# Designing an antibody against a Rhizobium TetR/AcrR regulator

The target is the TetR/AcrR family transcriptional regulator C-terminal domain-containing protein from Rhizobium leguminosarum.

Target sequence: MDPLETLVHVAPILLSMLLGDKAISLNRAAAADESGELGATIAAAGRDSVFPLIEKMIGRGLETAALAAPPAGVAAEWFLSLLIGDLQIRRVNRTLPEPSDENIRARAAAAMSAFGKLCGA

Starting antibody Fv, numbered sequentially along each chain: VH: QVQLQESGPGLVKPSETLSLTCTVSGGSGGFVLWSWIRQPPGKGLEWIGYIFLIGLSKYNPSLKSRVTISVDTAKNQFSLNLNSVTAADTAVYYCARSAVEDDDDSLSLIGFDVWGQGTPVTVSS VL: DIVMTQSPLSLPVTPGEPASMSCRSSQSLSDEGAPASLDWYLQKPGQSPQLLIYLASNRFSGVSDRFSGSGSGTNFTLKISRVEAEDVGVYYCMQSYQKPYTFGPGTKVDIK

This is the structural model for those sequences.
């Protein structure tokens, strides 16, 4: 499987989890925790666990396509920024209801498309 | 190699809570979804839900009001609680995982590639 | 919910001959240009299900090359090129395109 095609399948699952009620509740609790300990725990168990795999998919995918692109770590940060945008903040602030699976898939597809343009020509 | 084993009581009274545990052995890093799936006697399979990371879960809407899946990373376990059971909840309960597999040449999102042996649960007075 | 159907529900087979079964979904299981989110599982008598095919056509590691999956959109096929006695069991398709994930009712494969 092409690593970028795998990312097409992984991205909506990841976004759906990050925008779900429990993930948002954890982010609200972390923001209120002045010690920072909960935020560090969430980052270690979440982002730090998943980011290396996203970086690997993107790095291998960009190399296979021979695209002129930044280092894989930077490209992965670009992709996650496009995928997530401000949606978690809007969920935390209660200005966005939990998206449907259809909305999640549409957002992920748009992020993949925009990412391809950023890494092309 | 990852192995899964269900444990819990085989008999539960109506209106009580069914509680099951899945013990994970072997390596399990990366992008992994831990699922519960059930099979009523003589019938097909029904997905209950999955859990990701430190408790990010999604449930079948038909069960969402009664179900909780949780994780205990210290014990390498994840659990199913199903409240207010009826005879309709009688089934064999399976835990299963889905993951992105990293082969030298490819990364692939695999379906449910590892299953527990299943544990029968009967709901009866 | 996406409704999955399978045919035939019962499939008697003769060892050494080919076999084929179908799975259909109530809506498309793929977005533009992406593989369909469709898996095939075998549940042998008295055992847990085991993965055969993922994303419609990818054979899982260790699965015999006698098994092949194909299809797109709403119509999918699992083929066994030469049936063996160990292939007996119930074959389920499952969609993971949207939640809840749903299984078909199964095709029961038995030796004639």

All structures and binding outcomes here are computed predictions, not laboratory measurements.

## The heavy chain's CDR-H1 and CDR-H2

The first candidate is heavy F52->Y + D103->T. F52 rests against the target's M17, while D103 has no lasting contact. Predicted affinity falls far below that of the starting design, which remains our reference. Y52 hydrogen-bonds to the target's A45 backbone and T103 to its R60, but heavy L53, L56 and K58 each lose an interaction. The new bonds may not repay that disturbance.

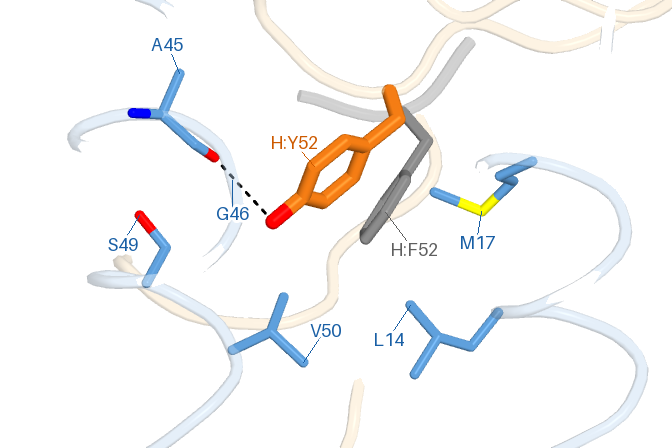
Heavy F52->Y near target M17, A45 and G46, with the old side chain gray, the new one orange and target residues blue. The close-ups each come from a single predicted structure, whose polar contacts are dashed; a bond that most other predictions lack is treated as absent in the text.

Heavy F31->Y changes a ring nestled among the target's V10, I13 and L53. One would expect this variant to bind far more weakly than the reference. It has no reliable modelled position on the target. Tyrosine adds only a hydroxyl, but burying one among hydrocarbon side chains is probably costly.

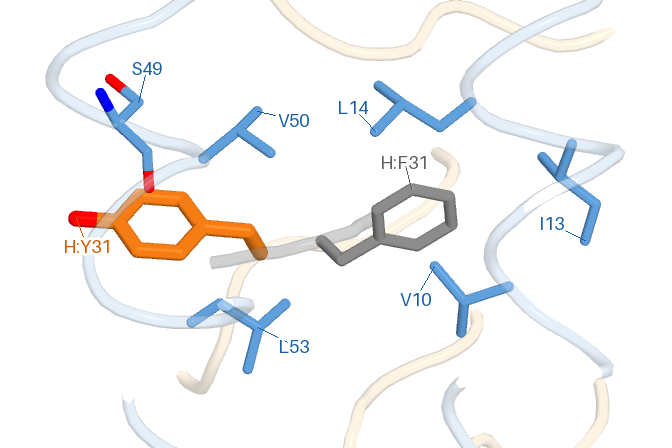
Heavy F31->Y with target V10, I13 and L53.

In heavy L33->Y + G55->S, the leucine contacts the target's I13, and the glycine's backbone hydrogen-bonds to its K22. Were the binder to take on both, the predicted result would be a large loss of binding. The pose becomes uncertain. Crowding by tyrosine or lost glycine flexibility could be responsible.

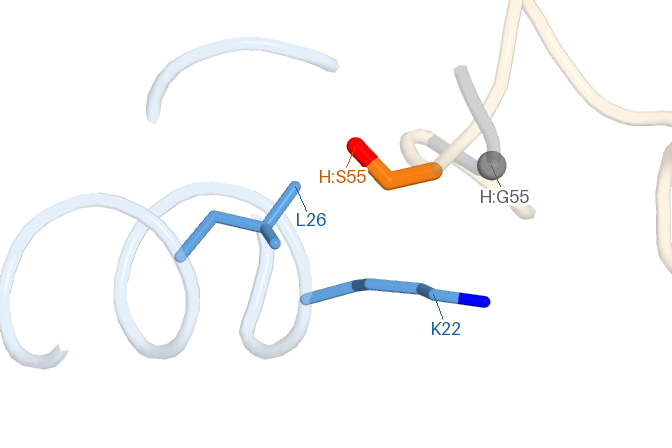
Heavy G55->S beside target K22 and L26, with the variant laid onto the earlier design's pose.

Heavy L56->I rearranges a side chain that lies against the target's M17, K22 and A23. The modelled complex forms far less readily, and its geometry is unreliable. Isoleucine is just as hydrophobic but branches closer to the backbone, which suggests that shape matters here.

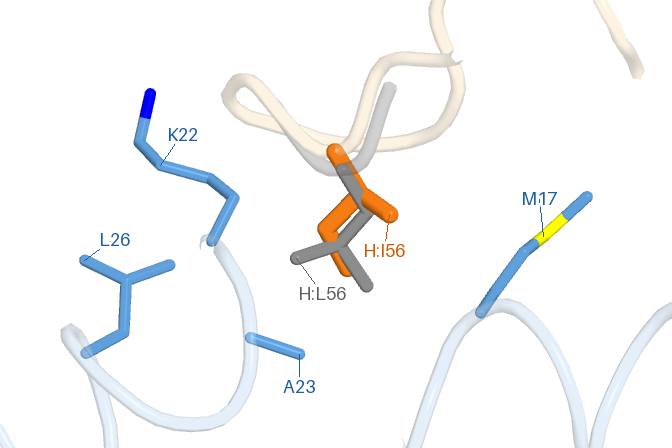
Heavy L56->I with target M17, K22, A23 and L26.

Heavy L53->Y + G55->S replaces a leucine touching the target's G46 and V50, along with the glycine bonded to K22. Binding would probably be compromised. Y53 trades V50 for A45 and hydrogen-bonds to the G46 backbone, while S55 touches K22 without the old bond. Heavy Y50, I54 and L56 lose contacts as others appear, so the pair seems to reseat the loop less favorably.

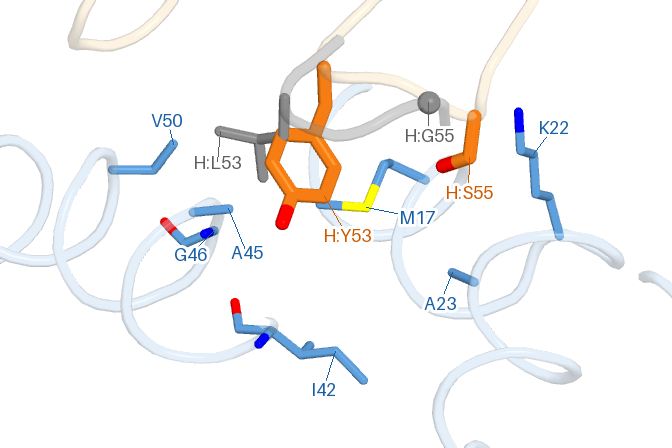
Heavy L53->Y + G55->S near target K22, A45, G46 and V50.

## The CDR-H3 loop

Heavy L107->Q alters a residue that leans on the target's K56 and M57 and bonds through its backbone to T6. The expected effect on affinity is detrimental. Glutamine gives up all of this and merely grazes the target's M1, and heavy D102 loses its salt bridge to R60. A hydrophobic side chain probably helps anchor this loop.

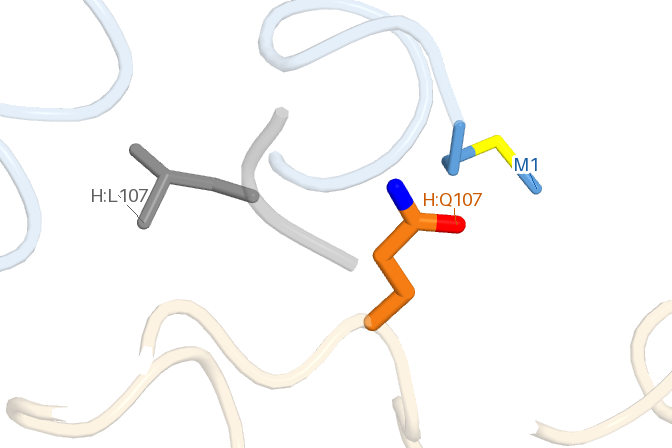
Heavy L107->Q near target M1, with the old binder laid onto the new pose.

Heavy S106->Y + S108->L enlarges two serines with only glancing contacts: S106 with the target's M1 and R60, and S108 with M1 and T6. With both introduced, predicted affinity drops steeply. No dependable pose emerges, so a lightly touching residue may not have room to grow.

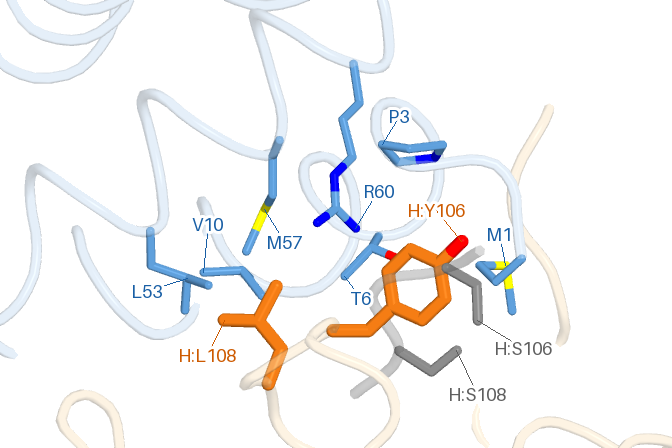
Heavy S106->Y + S108->L near target M1, T6 and R60, with the variant laid onto the earlier design's pose.

Heavy S106->W changes only the serine near the target's M1 and R60. One would expect much weaker binding than with the reference. The binder's placement is again uncertain. Together with the tyrosine variant, this suggests that large rings fit poorly here or upset the loop's shape.

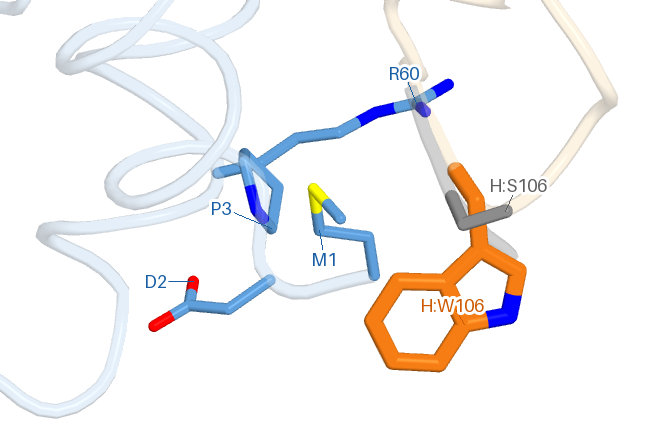
Heavy S106->W with target M1, P3 and R60.

## CDR-H2 and its surroundings

Heavy I54->L swaps isomers at a position touching the target's L26, I42 and A45. The predicted result is an improvement in binding, and this candidate becomes the reference. Leucine keeps I42 and A45 and exchanges L26 for G46. Its branch, farther from the backbone, may sit better against the helix surface left open by small alanine and glycine residues.

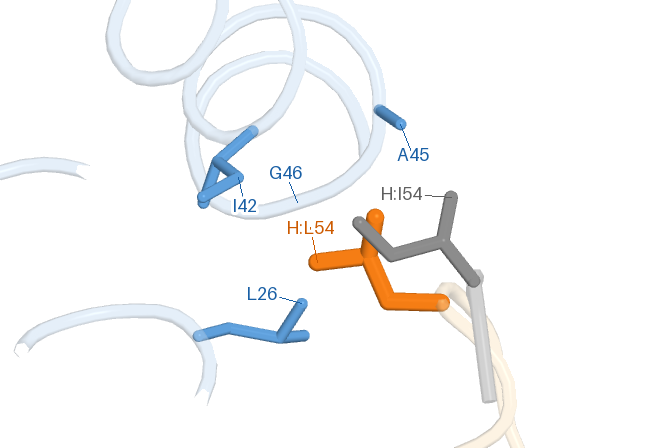
Heavy I54->L with target L26, I42, A45 and G46.

Heavy L56->W revisits the leucine lying against the target's M17, K22 and A23. The complex is predicted to form less readily. Tryptophan touches S16 and M17 but leaves K22 and A23, and heavy F31, Y50 and K58 each lose an interaction. As with isoleucine, hydrophobicity without leucine's shape appears insufficient.

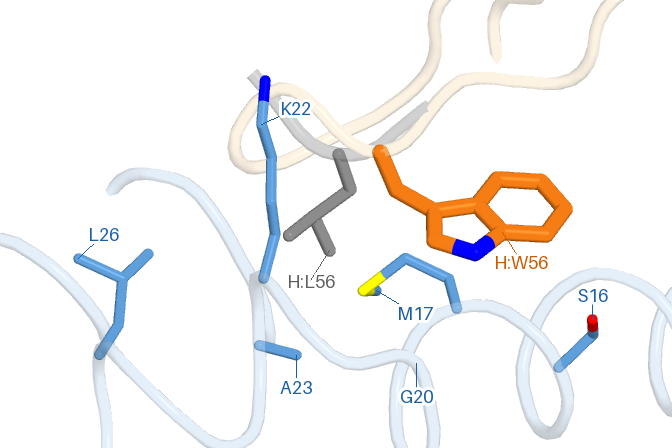
Heavy L56->W with target S16, M17, K22 and A23.

Heavy L56->Q + V100->W changes that same leucine and a CDR-H3 valine that contacts the target's L53 and M57. Binding would probably be severely compromised. The model cannot place this variant with confidence. Polarity at 56 and bulk at 100 are both plausible causes, and their effects cannot be separated.

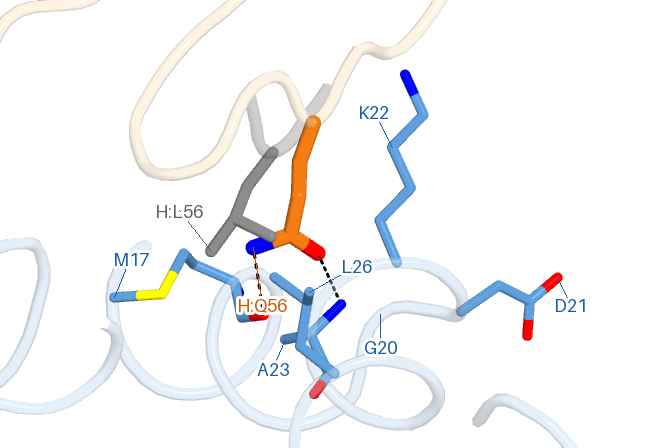
Heavy L56->Q with target M17, K22 and A23.

Heavy S57->D puts a negative charge on a residue that only brushes the target's M17. Essentially no effect on affinity is expected, so the reference keeps serine. Aspartate does form a salt bridge with the target's K22, but the cost of taking both charges partly out of water may cancel the gain.

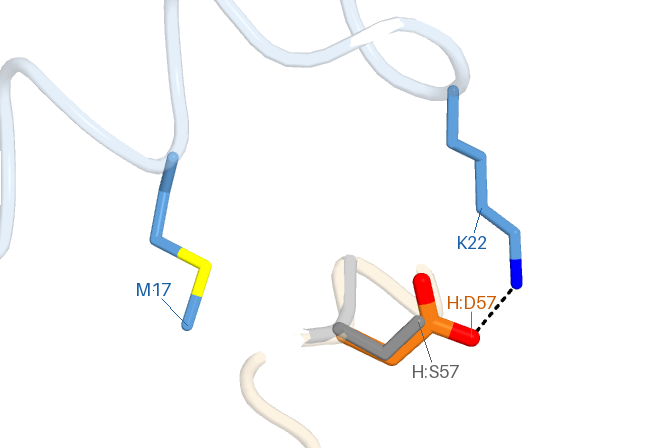
Heavy S57->D with target M17 and K22.

## CDR-L3 and CDR-H3

Light Y97->Q replaces a tyrosine that lies against the target's R105 and hydrogen-bonds to it. Predicted affinity holds steady, and the mutation is not kept. Glutamine still contacts R105 and bonds to it through the backbone, so the aromatic ring seems dispensable.

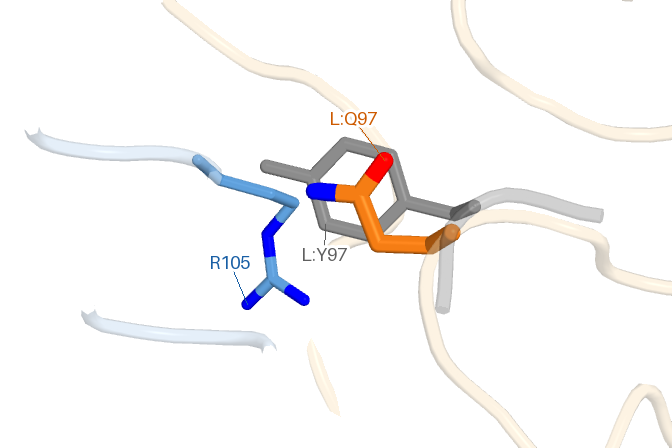
Light Y97->Q with target R105.

In heavy D104->E + L107->I, the aspartate's backbone bonds to the target's R60, while the leucine touches K56 and M57 and bonds to T6. One would expect this pair to bind more tightly, and it becomes the reference. E104 has no lasting contact, and heavy V100 loses the target's M57. I107 keeps T6 and M57 and trades K56 for the target's P3 and L53. That hydrophobic fit could explain the gain, although neither mutation is tested alone.

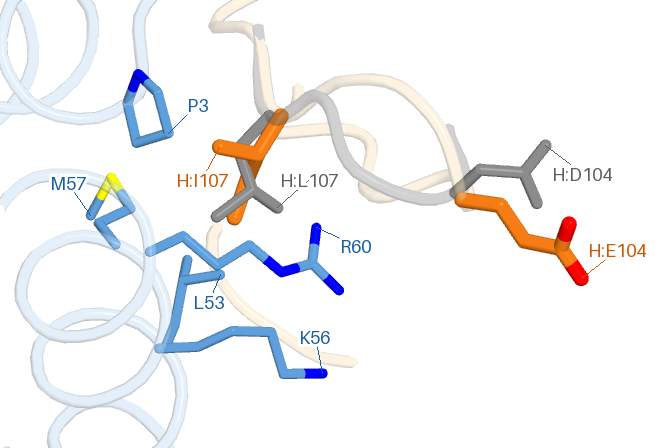
Heavy D104->E + L107->I near target P3, L53, M57 and R60.

## The target's N-terminal helix

Light D31->Y removes an aspartate that forms a salt bridge with the target's R105. The predicted result is better binding, and the mutation joins the reference. Tyrosine settles against the target's V8 and H9, and light A34 gains E5. Covering this helix with a ring apparently outweighs losing the salt bridge, the contacts of light P35 and S37 with H9, and that of heavy I107 with the target's L53.

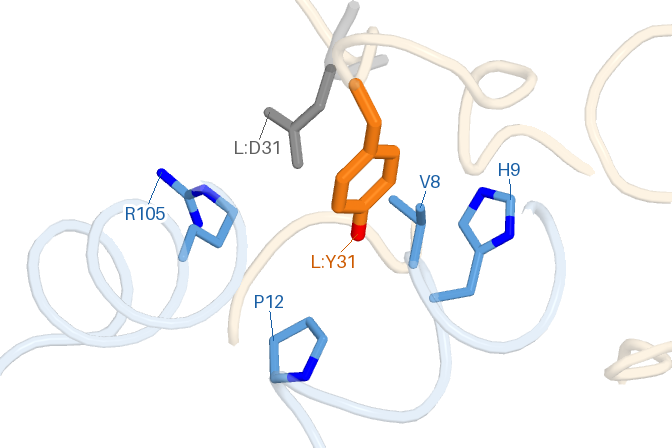
Light D31->Y with target V8, H9 and R105.

Light N58->Y enlarges a residue that just grazes the target's M1. The modelled complex forms about as readily as before, so the reference is unchanged. Tyrosine makes fuller contact with M1, and light P35 regains H9. A chain end is often mobile, so covering it may be worth little.

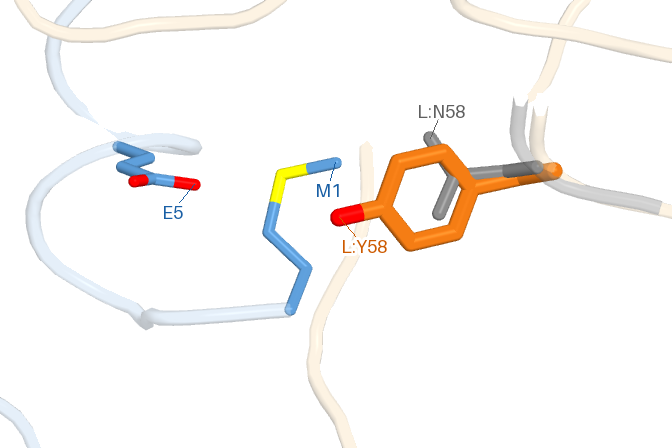
Light N58->Y with target M1 and E5.

Heavy L109->F + light N58->Y combines that mutation near M1 with a change to a leucine resting on the target's H9. Binding would probably suffer, and the pair is not kept. F109 reaches the target's V10 and I13 as well as H9, but light Y31 shifts from H9 toward R105 and A109, and light A34 loses E5 and V8. Since light N58->Y is neutral alone, phenylalanine is the likely cause, perhaps by displacing CDR-L1.

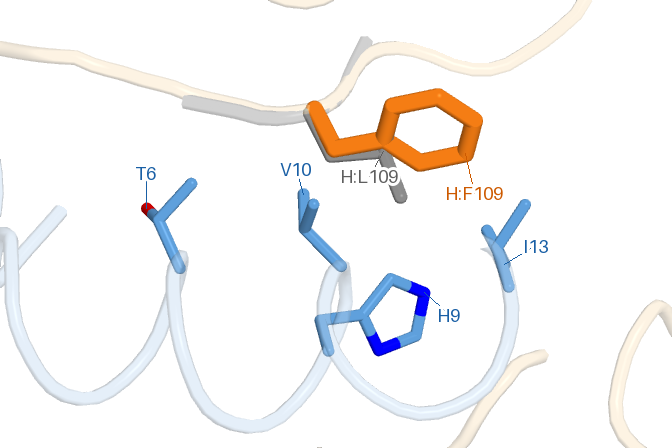
Heavy L109->F with target H9, V10 and I13.

## What this target wants

The best design carries heavy I54->L + D104->E + L107->I and light D31->Y. It has a confidently modelled interface and is predicted to bind far better than the starting antibody.

Final sequences: VH: QVQLQESGPGLVKPSETLSLTCTVSGGSGGFVLWSWIRQPPGKGLEWIGYIFLLGLSKYNPSLKSRVTISVDTAKNQFSLNLNSVTAADTAVYYCARSAVEDDEDSISLIGFDVWGQGTPVTVSS VL: DIVMTQSPLSLPVTPGEPASMSCRSSQSLSYEGAPASLDWYLQKPGQSPQLLIYLASNRFSGVSDRFSGSGSGTNFTLKISRVEAEDVGVYYCMQSYQKPYTFGPGTKVDIK

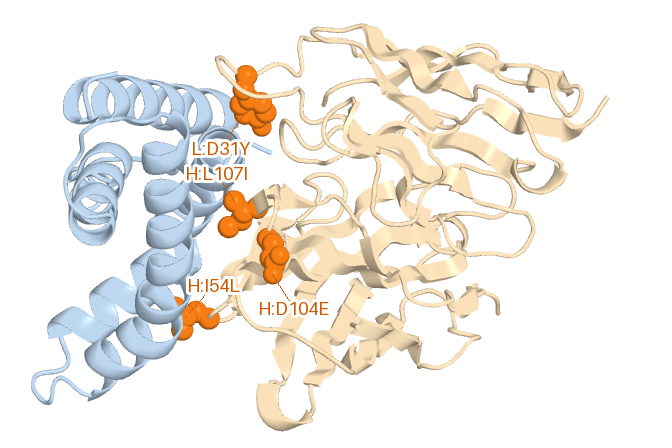
The whole final complex, with the target pale blue, the binder pale orange and side chains that differ from the start as orange spheres.

The predictions favor closely fitted hydrophobic side chains at the center. Heavy F31 and L33 cover the target's I13, with F31 also reaching V10 and L53, while heavy Y50, F52 and L56 surround M17. Leucine is preferred at heavy 56, and at heavy 54 against the target's I42, A45 and G46. In CDR-H3, the favored residues are aliphatic: V100 against the target's L53, I107 against M57, and L109 against H9. Light 31 does better with tyrosine on the target's V8 and H9 than with a charge paired to R105.

Polar contacts complete the modelled interface. Heavy D102 pairs with the target's K56 and R60, heavy K58 with S16 and E98, and light K99 with S16 and D101. Light 97 meets R105 about equally well as tyrosine or glutamine.

The predictions argue against a hydroxyl on heavy F31, glutamine at heavy 107, and large rings at heavy 56, 106 and probably 109. Tyrosines at heavy 33, 52 and 53, serine at 55 and tryptophan at 100 are also suspect, though each appears only in combination. An added salt bridge to K22 or more contact with M1 brings no predicted gain. This surface seems to reward side chains that fit its helices while leaving the neighboring contacts largely in place.